# Refining a minibinder against a Pseudomonas antitoxin domain

The target is an antitoxin Xre-like helix-turn-helix domain-containing protein from Pseudomonas: MSQAPPARTPSTKDAGAVALRTAVTIMERWKATPKEIENTLRISRSTYSRVKEQGRTVSLDDDQLARISLILNVHGALRTVFDNPENVYGFPRMANDNDFFEGRTPLEIMATGSFINLYETFRRIDALRGAQW

The starting design is an 87-residue minibinder: MIEKMREMLKEGGFNSLVDMLAYVMAFKKEYKDKMEDLGKSFIAQIIAQAEDVLYDMLKDDVEEGKDSDDEDVEEIKEVLELYKAKQ

Computed backbone of the complex, before any changes:
């Protein structure tokens, strides 16, 4: 039984690790702290450390994958709304007065760890581009 | 470039955004049938999203360093051109 090849095989865990690392990279460009990243994506400190290390895989459940997808969607919405990287990566740190954010930043709301808060944050940002039709 | 991507997969290393984009491109190519099955799952959706995001972030990085003669920047530009040609 020790005949398993030493060469790695691309797997869904490898794909998950790249997706997670992509979401983490986005959040780091937002200047999110490690704690904010861990809370938003519902990953442990050890998972956060592993994904930043080269060649490490991670096991993710559907809730974590959905949160990763929402972070990627938030980035996509920001790219649609703003013309320049300063606003694309800066907006999550900007206080927002609307009835959902109530003076808090989108990042603060996402980092509560609530999936509903993360989803609503995406929807509110995505709606900014809808004002243009 | 494809051969470099396969070597990175064998060594399990993703040193940079370029490496990550190269991996996603290679993953999609090697697992075309698996991607069809994954089209009903979060991972397939997420991989497609990750590819777009990685391309965007690399474009930002190249624009920030566009006056640089650094060989690393030239390598990034080559990968971005391969990605655009694949689209």
């Amino acid at each position: 039984m020790s005949q398993a090849p030493p060469a790695r095989t691309p797997s869904t865990k490898d794909a998950g690790a790249v997706a997670l690392r992509t979401a983490v990279t986005i959040m780091e460009r937002w200047k999110a702290t490690p704690k904010e990243i861990e809370n938003t994506l519902r990953i442990s400190r050890s998972t956060y450390s592993r994904v930043k290390e080269q060649g490490r895989t991670v096991s993710l459940d559907d809730d974590q994958l959905a949160r990763i997808s929402l972070i990627l969607n938030v980035h996509g919405a920001l790219r649609t709304v703003f013309d320049n990287p300063e606003n694309v990566y800066g907006f999550p740190r900007m206080a927002n007065d609307n009835d959902f954010f109530e003076g808090r930043t989108p990042l603060e709301i996402m980092a509560t760890g609530s999936f509903i808060n993360l989803y609503e944050t995406f929807r509110r940002i995505d709606a900014l581009r809808g004002a243009q039709w | 470039m494809i051969e470099k991507m396969r070597e990175m997969l064998k060594e399990g290393g993703f040193n940079s955004l370029v490496d990550m984009l190269a991996y996603v491109m290679a993953f999609k190519k090697e697992y075309k049938d698996k991607m069809e099955d994954l089209g009903k799952s979060f991972i397939a959706q997420i991989i497609a999203q990750a590819e777009d995001v990685l391309y965007d972030m690399l474009k930002d990085d190249v624009e920030e360093g566009k006056d640089s003669d650094d060989e690393d920047v030239e390598e990034i530009k080559e990968v971005l051109e391969l990605y655009k040609a694949k689209q």

In the starting model, the binder's helix 2 lies against target Asp14, Ala15 and Val18. Helix 3 runs from target Leu65 past Thr22 and Ile26 to Arg29 and Arg79, while a binder loop reaches target Arg21, Gln54 and Gly55.

All structures and outcomes here come from computation, not from experiment. Each candidate mutates the template, the best binder design so far, and is compared with it.

## 1. Y31K+I46K

Y31K+I46K is a far poorer predicted binder and is discarded. The complex cannot be modelled reliably. Binder Ile46 rests against target Leu65 and Ser69, whereas Tyr31 has no consistent partner. Burying a charge at position 46 is a plausible cause, though neither mutation is tested alone.

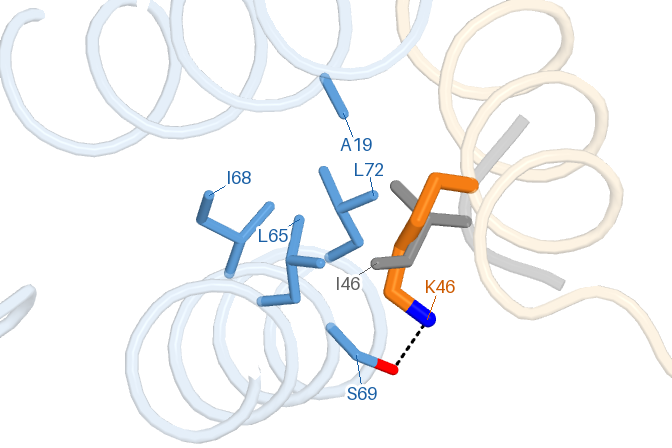
I46K near target Leu65, Ser69 and Leu72, with the old side chain gray, the new one orange and target residues blue. The close-ups each come from a single predicted structure, whose polar contacts are dashed; the text counts only contacts that most of the models share.

## 2. F14P

F14P is predicted to boost binding and becomes the template. Proline keeps the binder loop's backbone hydrogen bond to target Arg21 but gives up phenylalanine's contact with target Val18. The contacts do not explain the gain; proline may stiffen the loop in a useful shape.

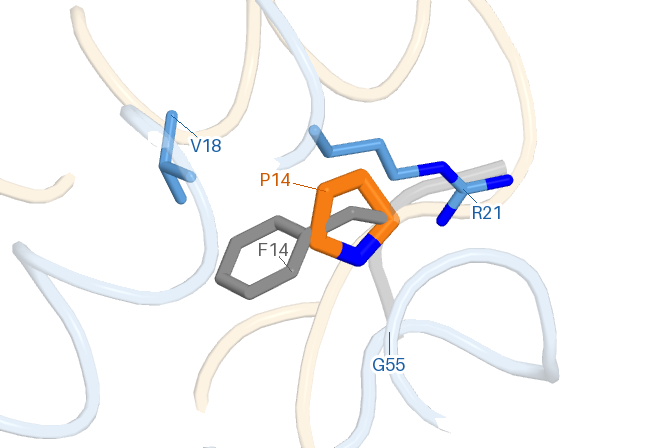
F14P beside target Val18, Arg21 and Gly55.

## 3. F27K

With F27K, the modelled interaction gets much weaker, so the template stays. Binder Phe27, in helix 2, leans on target Pro10, and with lysine no dependable placement emerges. A flexible, charged chain is probably a poor substitute for a nonpolar ring here.

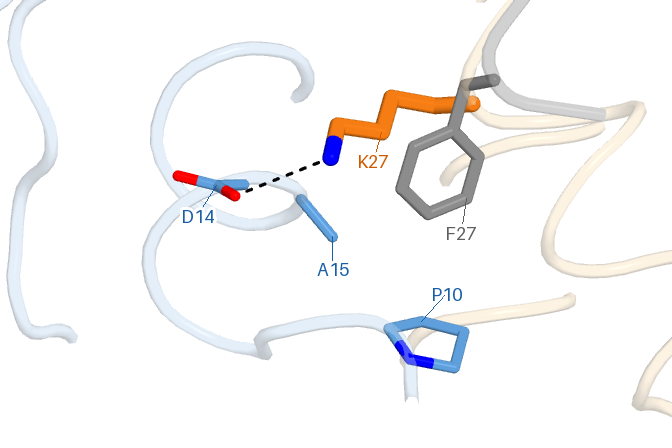
F27K near target Pro10, Asp14 and Ala15.

## 4. D60E

D60E outperforms in silico and is carried forward. Late in helix 3, glutamate keeps the salt bridge to target Arg79 and the contact with Pro85, but loses the hydrogen bond to Tyr89. Its extra reach may ease the charge pairing. The binder's helix 1 also now meets target Pro10.

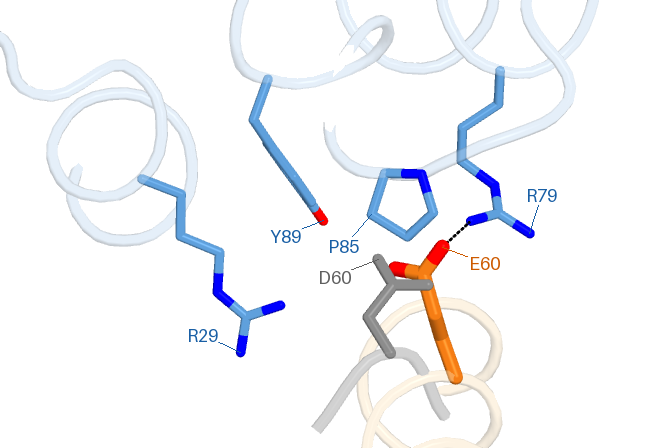
D60E with target Arg29, Arg79, Pro85 and Tyr89.

## 5. F27Y

F27Y is predicted to diminish binding sharply and is dropped. In this template, binder Phe27 nestles against target Ser11, Thr12 and Ala15. Tyrosine touches Pro10 and Ala15 instead, and helix 1 loses Pro10. The added hydroxyl may disturb how this stretch of target settles.

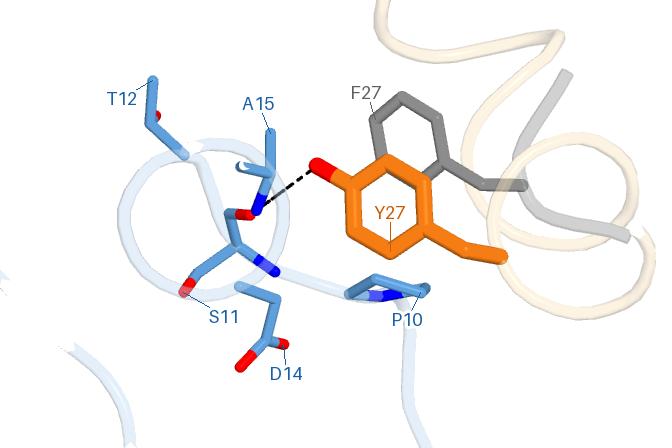
F27Y beside target Pro10, Ser11, Thr12 and Ala15.

## 6. F27Y+E30D

F27Y+E30D underperforms by a wide margin in silico and is rejected. Binder Tyr27 reaches only target Pro10, which helix 1 again releases. Neither acid at binder position 30 engages the target consistently, and the shorter one offers no rescue.

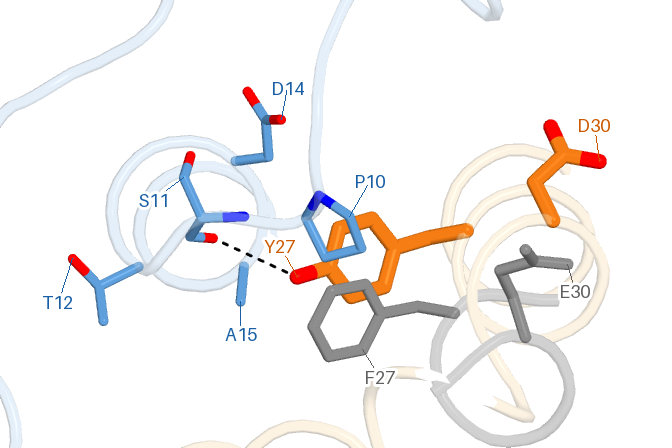
F27Y+E30D near target Pro10, Thr12 and Ala15.

## 7. I46V+V53A

I46V+V53A is a better predicted binder and takes over as template. Both helix 3 side chains shrink: position 46 now only grazes target Leu65 and Ser69, and position 53 only brushes target Thr22, Ile26, Leu72 and His75. Binder Ala50 gains contact with target Thr22, suggesting that less bulk lets the helix sit closer. The credit belongs to the pair.

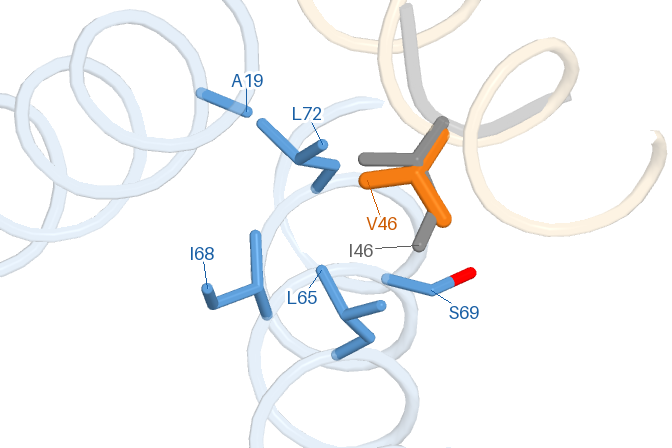
I46V facing target Ala19, Leu65, Ser69 and Leu72.

## 8. F42I

The modelled interaction gets weaker with F42I, which is not kept. Binder Phe42 covers target Leu65 and Ala66; isoleucine holds Leu65 but trades Ala66 for Asp62. The binder loop also loses its backbone hydrogen bond to target Gly55. A broad ring probably suits this helix surface better.

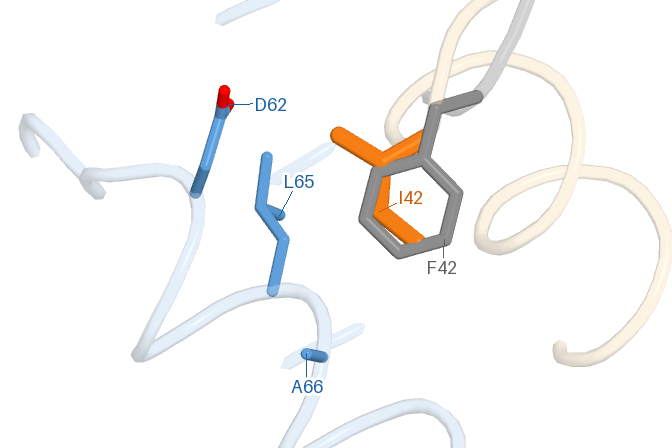
F42I beside target Asp62, Leu65 and Ala66.

## 9. I43L+K59E

I43L+K59E is a poorer predicted binder, leaving the template unchanged. Binder position 43 moves from target Leu65 to Thr12, and the previously unpaired position 59 forms a salt bridge with target Arg79. Meanwhile, contacts with target Pro10 and Gly55 are lost. A new salt bridge does not guarantee a better interface.

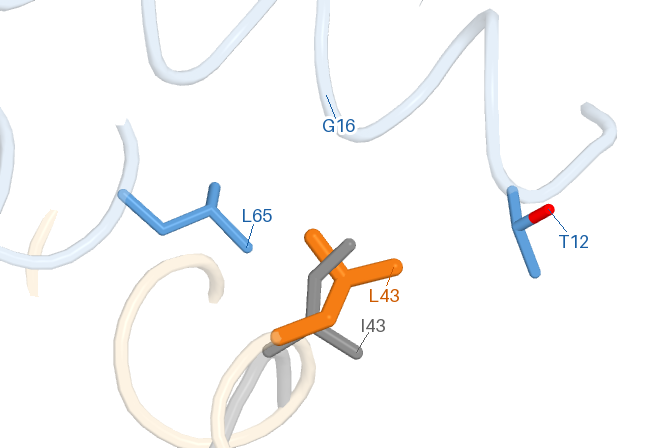
I43L near target Thr12, Gly16 and Leu65.

## 10. M57L+E60Q

M57L+E60Q leaves predicted binding about level, so the template stands. Binder Leu57 keeps target Ile26 and Arg29 and exchanges Thr25 for His75 and Tyr89. Neutral binder Gln60 gives up the salt bridge to target Arg79. The two effects may cancel, or both may be small.

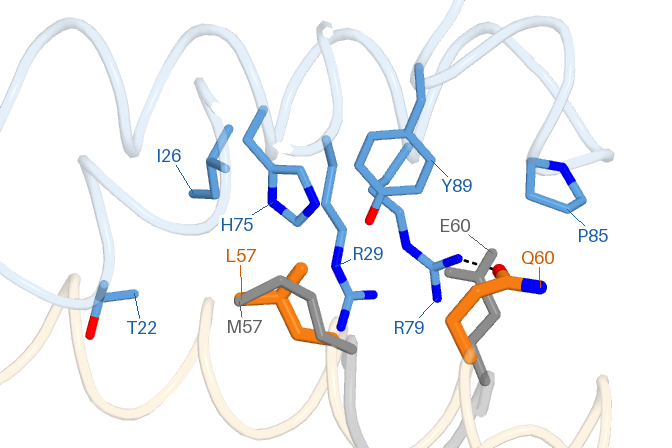
M57L+E60Q with target Ile26, Arg29, His75, Arg79 and Tyr89.

## 11. Y23T+F27Y

Y23T+F27Y underperforms in silico and is set aside. Binder Thr23 keeps target Val18 but swaps Asp14 for Pro10. Binder Tyr27 retains phenylalanine's partners and adds a hydrogen bond to target Thr12. Helix 1 loses contacts with target Pro10 and Asp14, which may outweigh that bond.

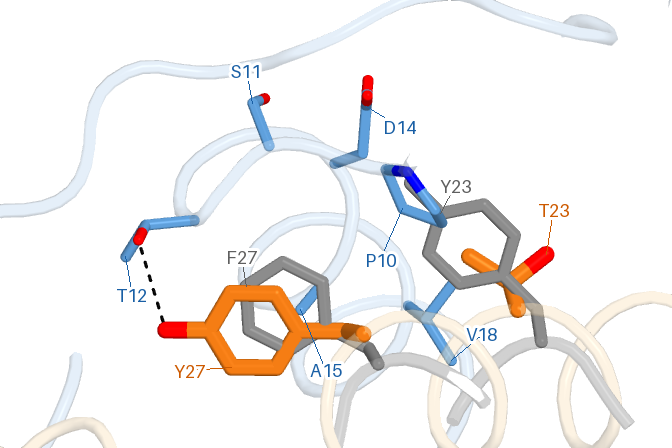
F27Y+Y23T near target Pro10, Thr12, Asp14 and Val18.

## 12. F27Y

On the current template, F27Y is predicted to diminish binding and is again dropped. The ring loses target Thr12, while binder Met5 and Leu9 let go of target Pro10 and Asp14, respectively. The hydroxyl seems to unsettle neighboring contacts.

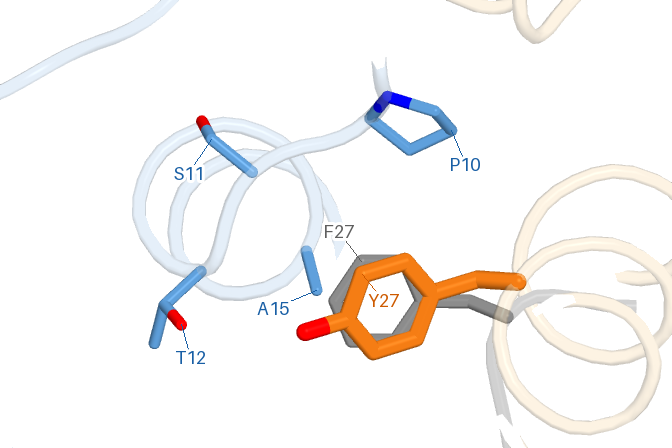
F27Y against target Pro10, Ser11, Thr12 and Ala15.

## 13. I2A

I2A makes no appreciable difference in silico and is not adopted. Binder Ile2, at the start of helix 1, only skims target Pro10, and alanine has no lasting contact. This peripheral side chain apparently contributes little.

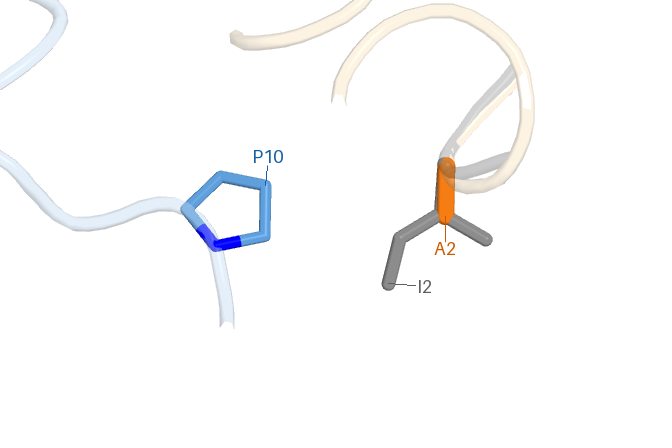
I2A near target Pro10.

## 14. F42Q+E60Y

For F42Q+E60Y, the modelled interaction gets weaker, and the template holds. Binder Gln42 hydrogen-bonds to the backbone of target Asp62 but loses Ala66. Binder Tyr60 spreads onto target Val88 and Tyr89, replacing the Arg79 salt bridge with a hydrogen bond. Losing the ring, the charge or both could be responsible.

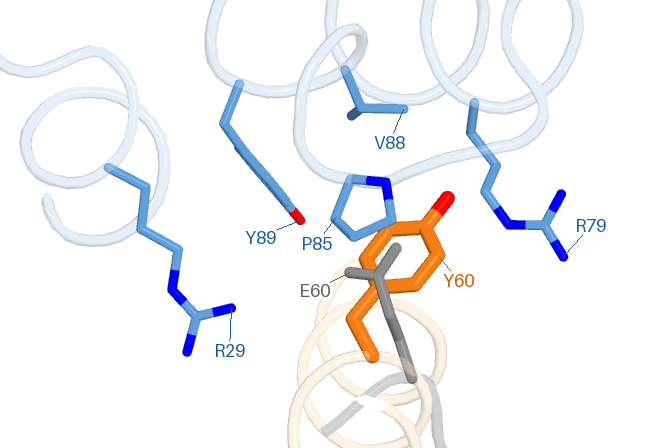
E60Y among target Arg79, Pro85, Val88 and Tyr89.

## 15. R6K

R6K is an essentially equal predicted binder, so the template remains. Binder Arg6 lightly touches the target loop from Ala7 to Pro10. Lysine keeps the positive charge and lies more firmly against Ala7, Arg8 and Pro10, without evident benefit.

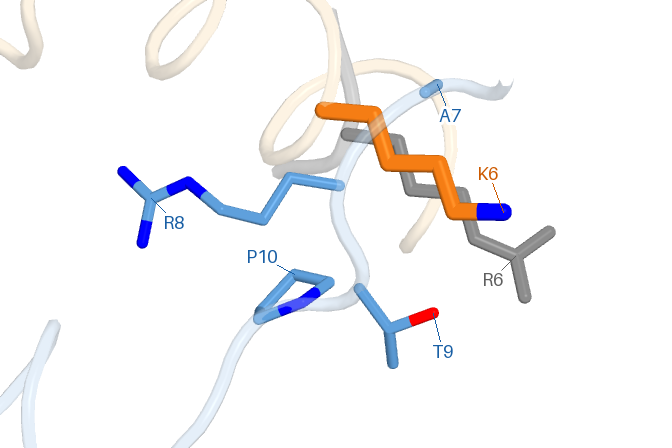
R6K along target Ala7, Arg8, Thr9 and Pro10.

## 16. F27I+D56Y

F27I+D56Y is predicted to diminish binding and is discarded. Binder Ile27 keeps only target Pro10 of the ring's partners. Binder Tyr56 touches target His75 and Arg79 but cannot form aspartate's salt bridge, although binder Asp52 now pairs with Arg79. Either mutation could carry the cost.

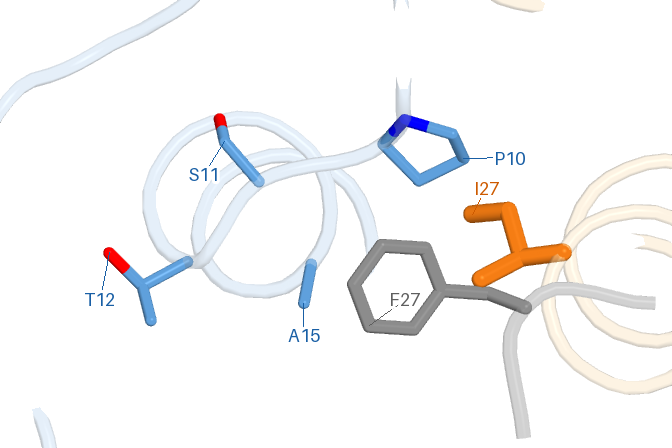
F27I beside target Pro10, Ser11, Thr12 and Ala15.

## 17. Y23H+M35K

Y23H+M35K underperforms in silico and goes no further. Binder His23 keeps target Val18 but loses Asp14, and Lys35 gives up methionine's contact with target Thr12. Helix 1 also sheds contacts. Less nonpolar surface along helix 2 may loosen the hold on the target's N-terminal region.

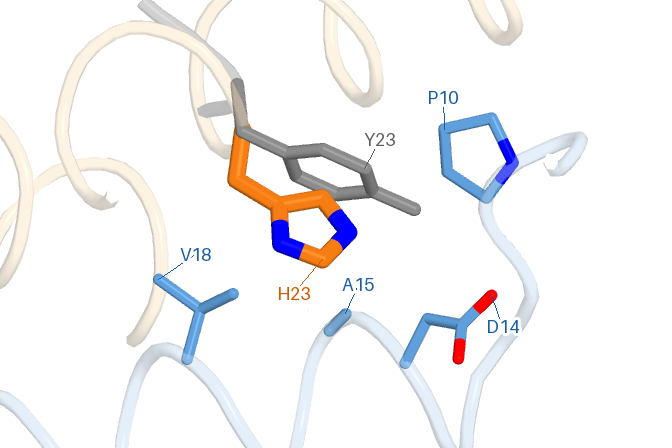
Y23H near target Pro10, Asp14, Ala15 and Val18.

## 18. R6K+I43L

With R6K+I43L, the modelled interaction gets stronger, and this becomes the template. Binder Lys6 lies against target Ala7 and Pro10, while Leu43 keeps target Leu65 and adds Thr12. Because R6K alone changes little, leucine bridging two target helices is the likelier contributor, though it may need Lys6. The comparison also casts suspicion on K59E in candidate 9.

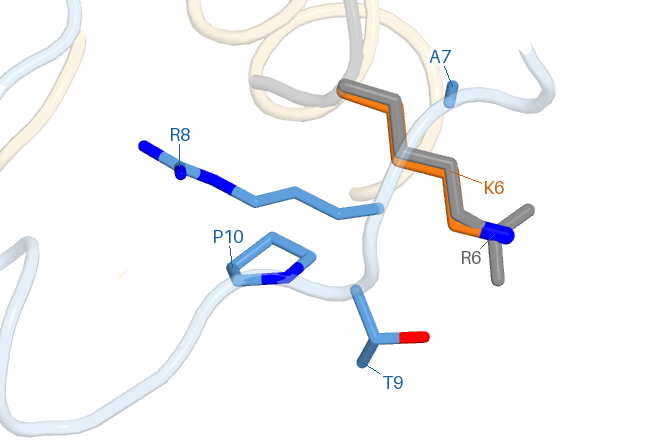
R6K beside target Ala7, Arg8, Thr9 and Pro10.

## 19. V24L+F27Y

V24L+F27Y is a poorer predicted binder and is rejected. Binder Leu24 adds target Ala15 to its Val18 contact, but Tyr27 loses target Ser11 and Thr12, and helix 1 loosens. This resembles the other F27Y candidates, leaving V24L's own effect unknown.

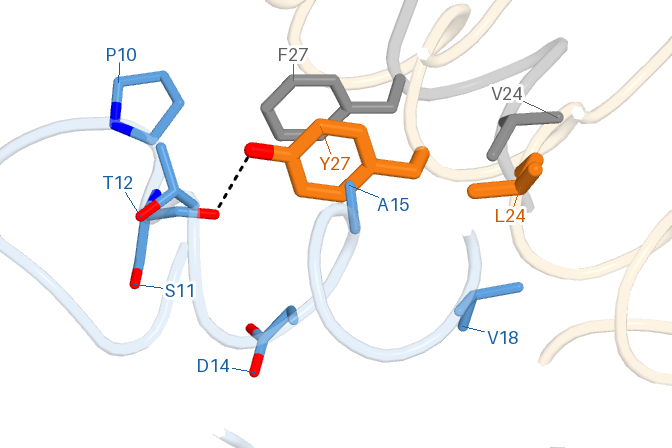
F27Y+V24L near target Pro10, Thr12, Ala15 and Val18.

## The resulting design

Candidate 18 is the best overall, carrying R6K+F14P+I43L+I46V+V53A+D60E. It is a far better predicted binder than the starting design, and its interface is modelled with confidence.

Its sequence is: MIEKMKEMLKEGGPNSLVDMLAYVMAFKKEYKDKMEDLGKSFLAQVIAQAEDALYDMLKEDVEEGKDSDDEDVEEIKEVLELYKAKQ

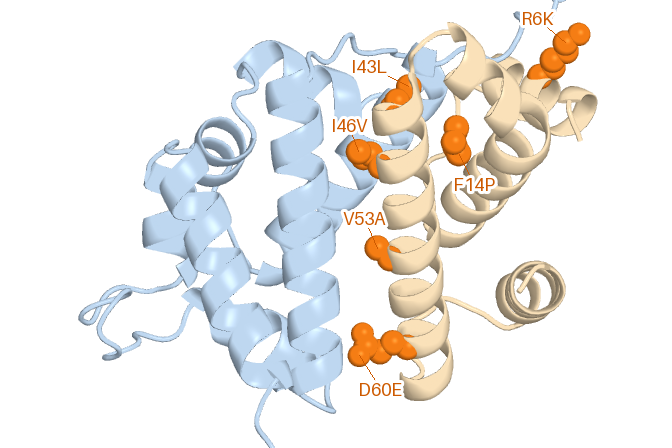
The whole final complex, with the target pale blue, the binder pale orange and side chains that differ from the start as orange spheres.

## What this target wants from a binder

Around target Pro10 to Ala15, the predictions favor phenylalanine at binder position 27: every candidate with lysine, tyrosine or isoleucine there fares worse. Binder Met5, Lys6 and Leu9 support this region, and Met20, Tyr23 and Val24 cover target Val18. In the binder loop, proline is preferred at 14, with backbone hydrogen bonds to target Arg21 and Gly55.

Along helix 3, the models favor phenylalanine at 42 and leucine at 43, the latter alongside Lys6, against target Leu65. The small nonpolar pair Val46 and Ala53 is also preferred. Farther on, binder Asp56 and Glu60 pair with target Arg79, and Asp61 with target Arg29. Glutamate outperforms aspartate at 60 in silico, although glutamine is tolerated together with Leu57.

The predictions argue against replacing the rings at 27 and 42 and, less certainly, against a charge at 46 or changes to Tyr23. New hydrogen bonds and salt bridges deserve caution when they come at the expense of existing contacts with target Pro10, Asp14 or Gly55.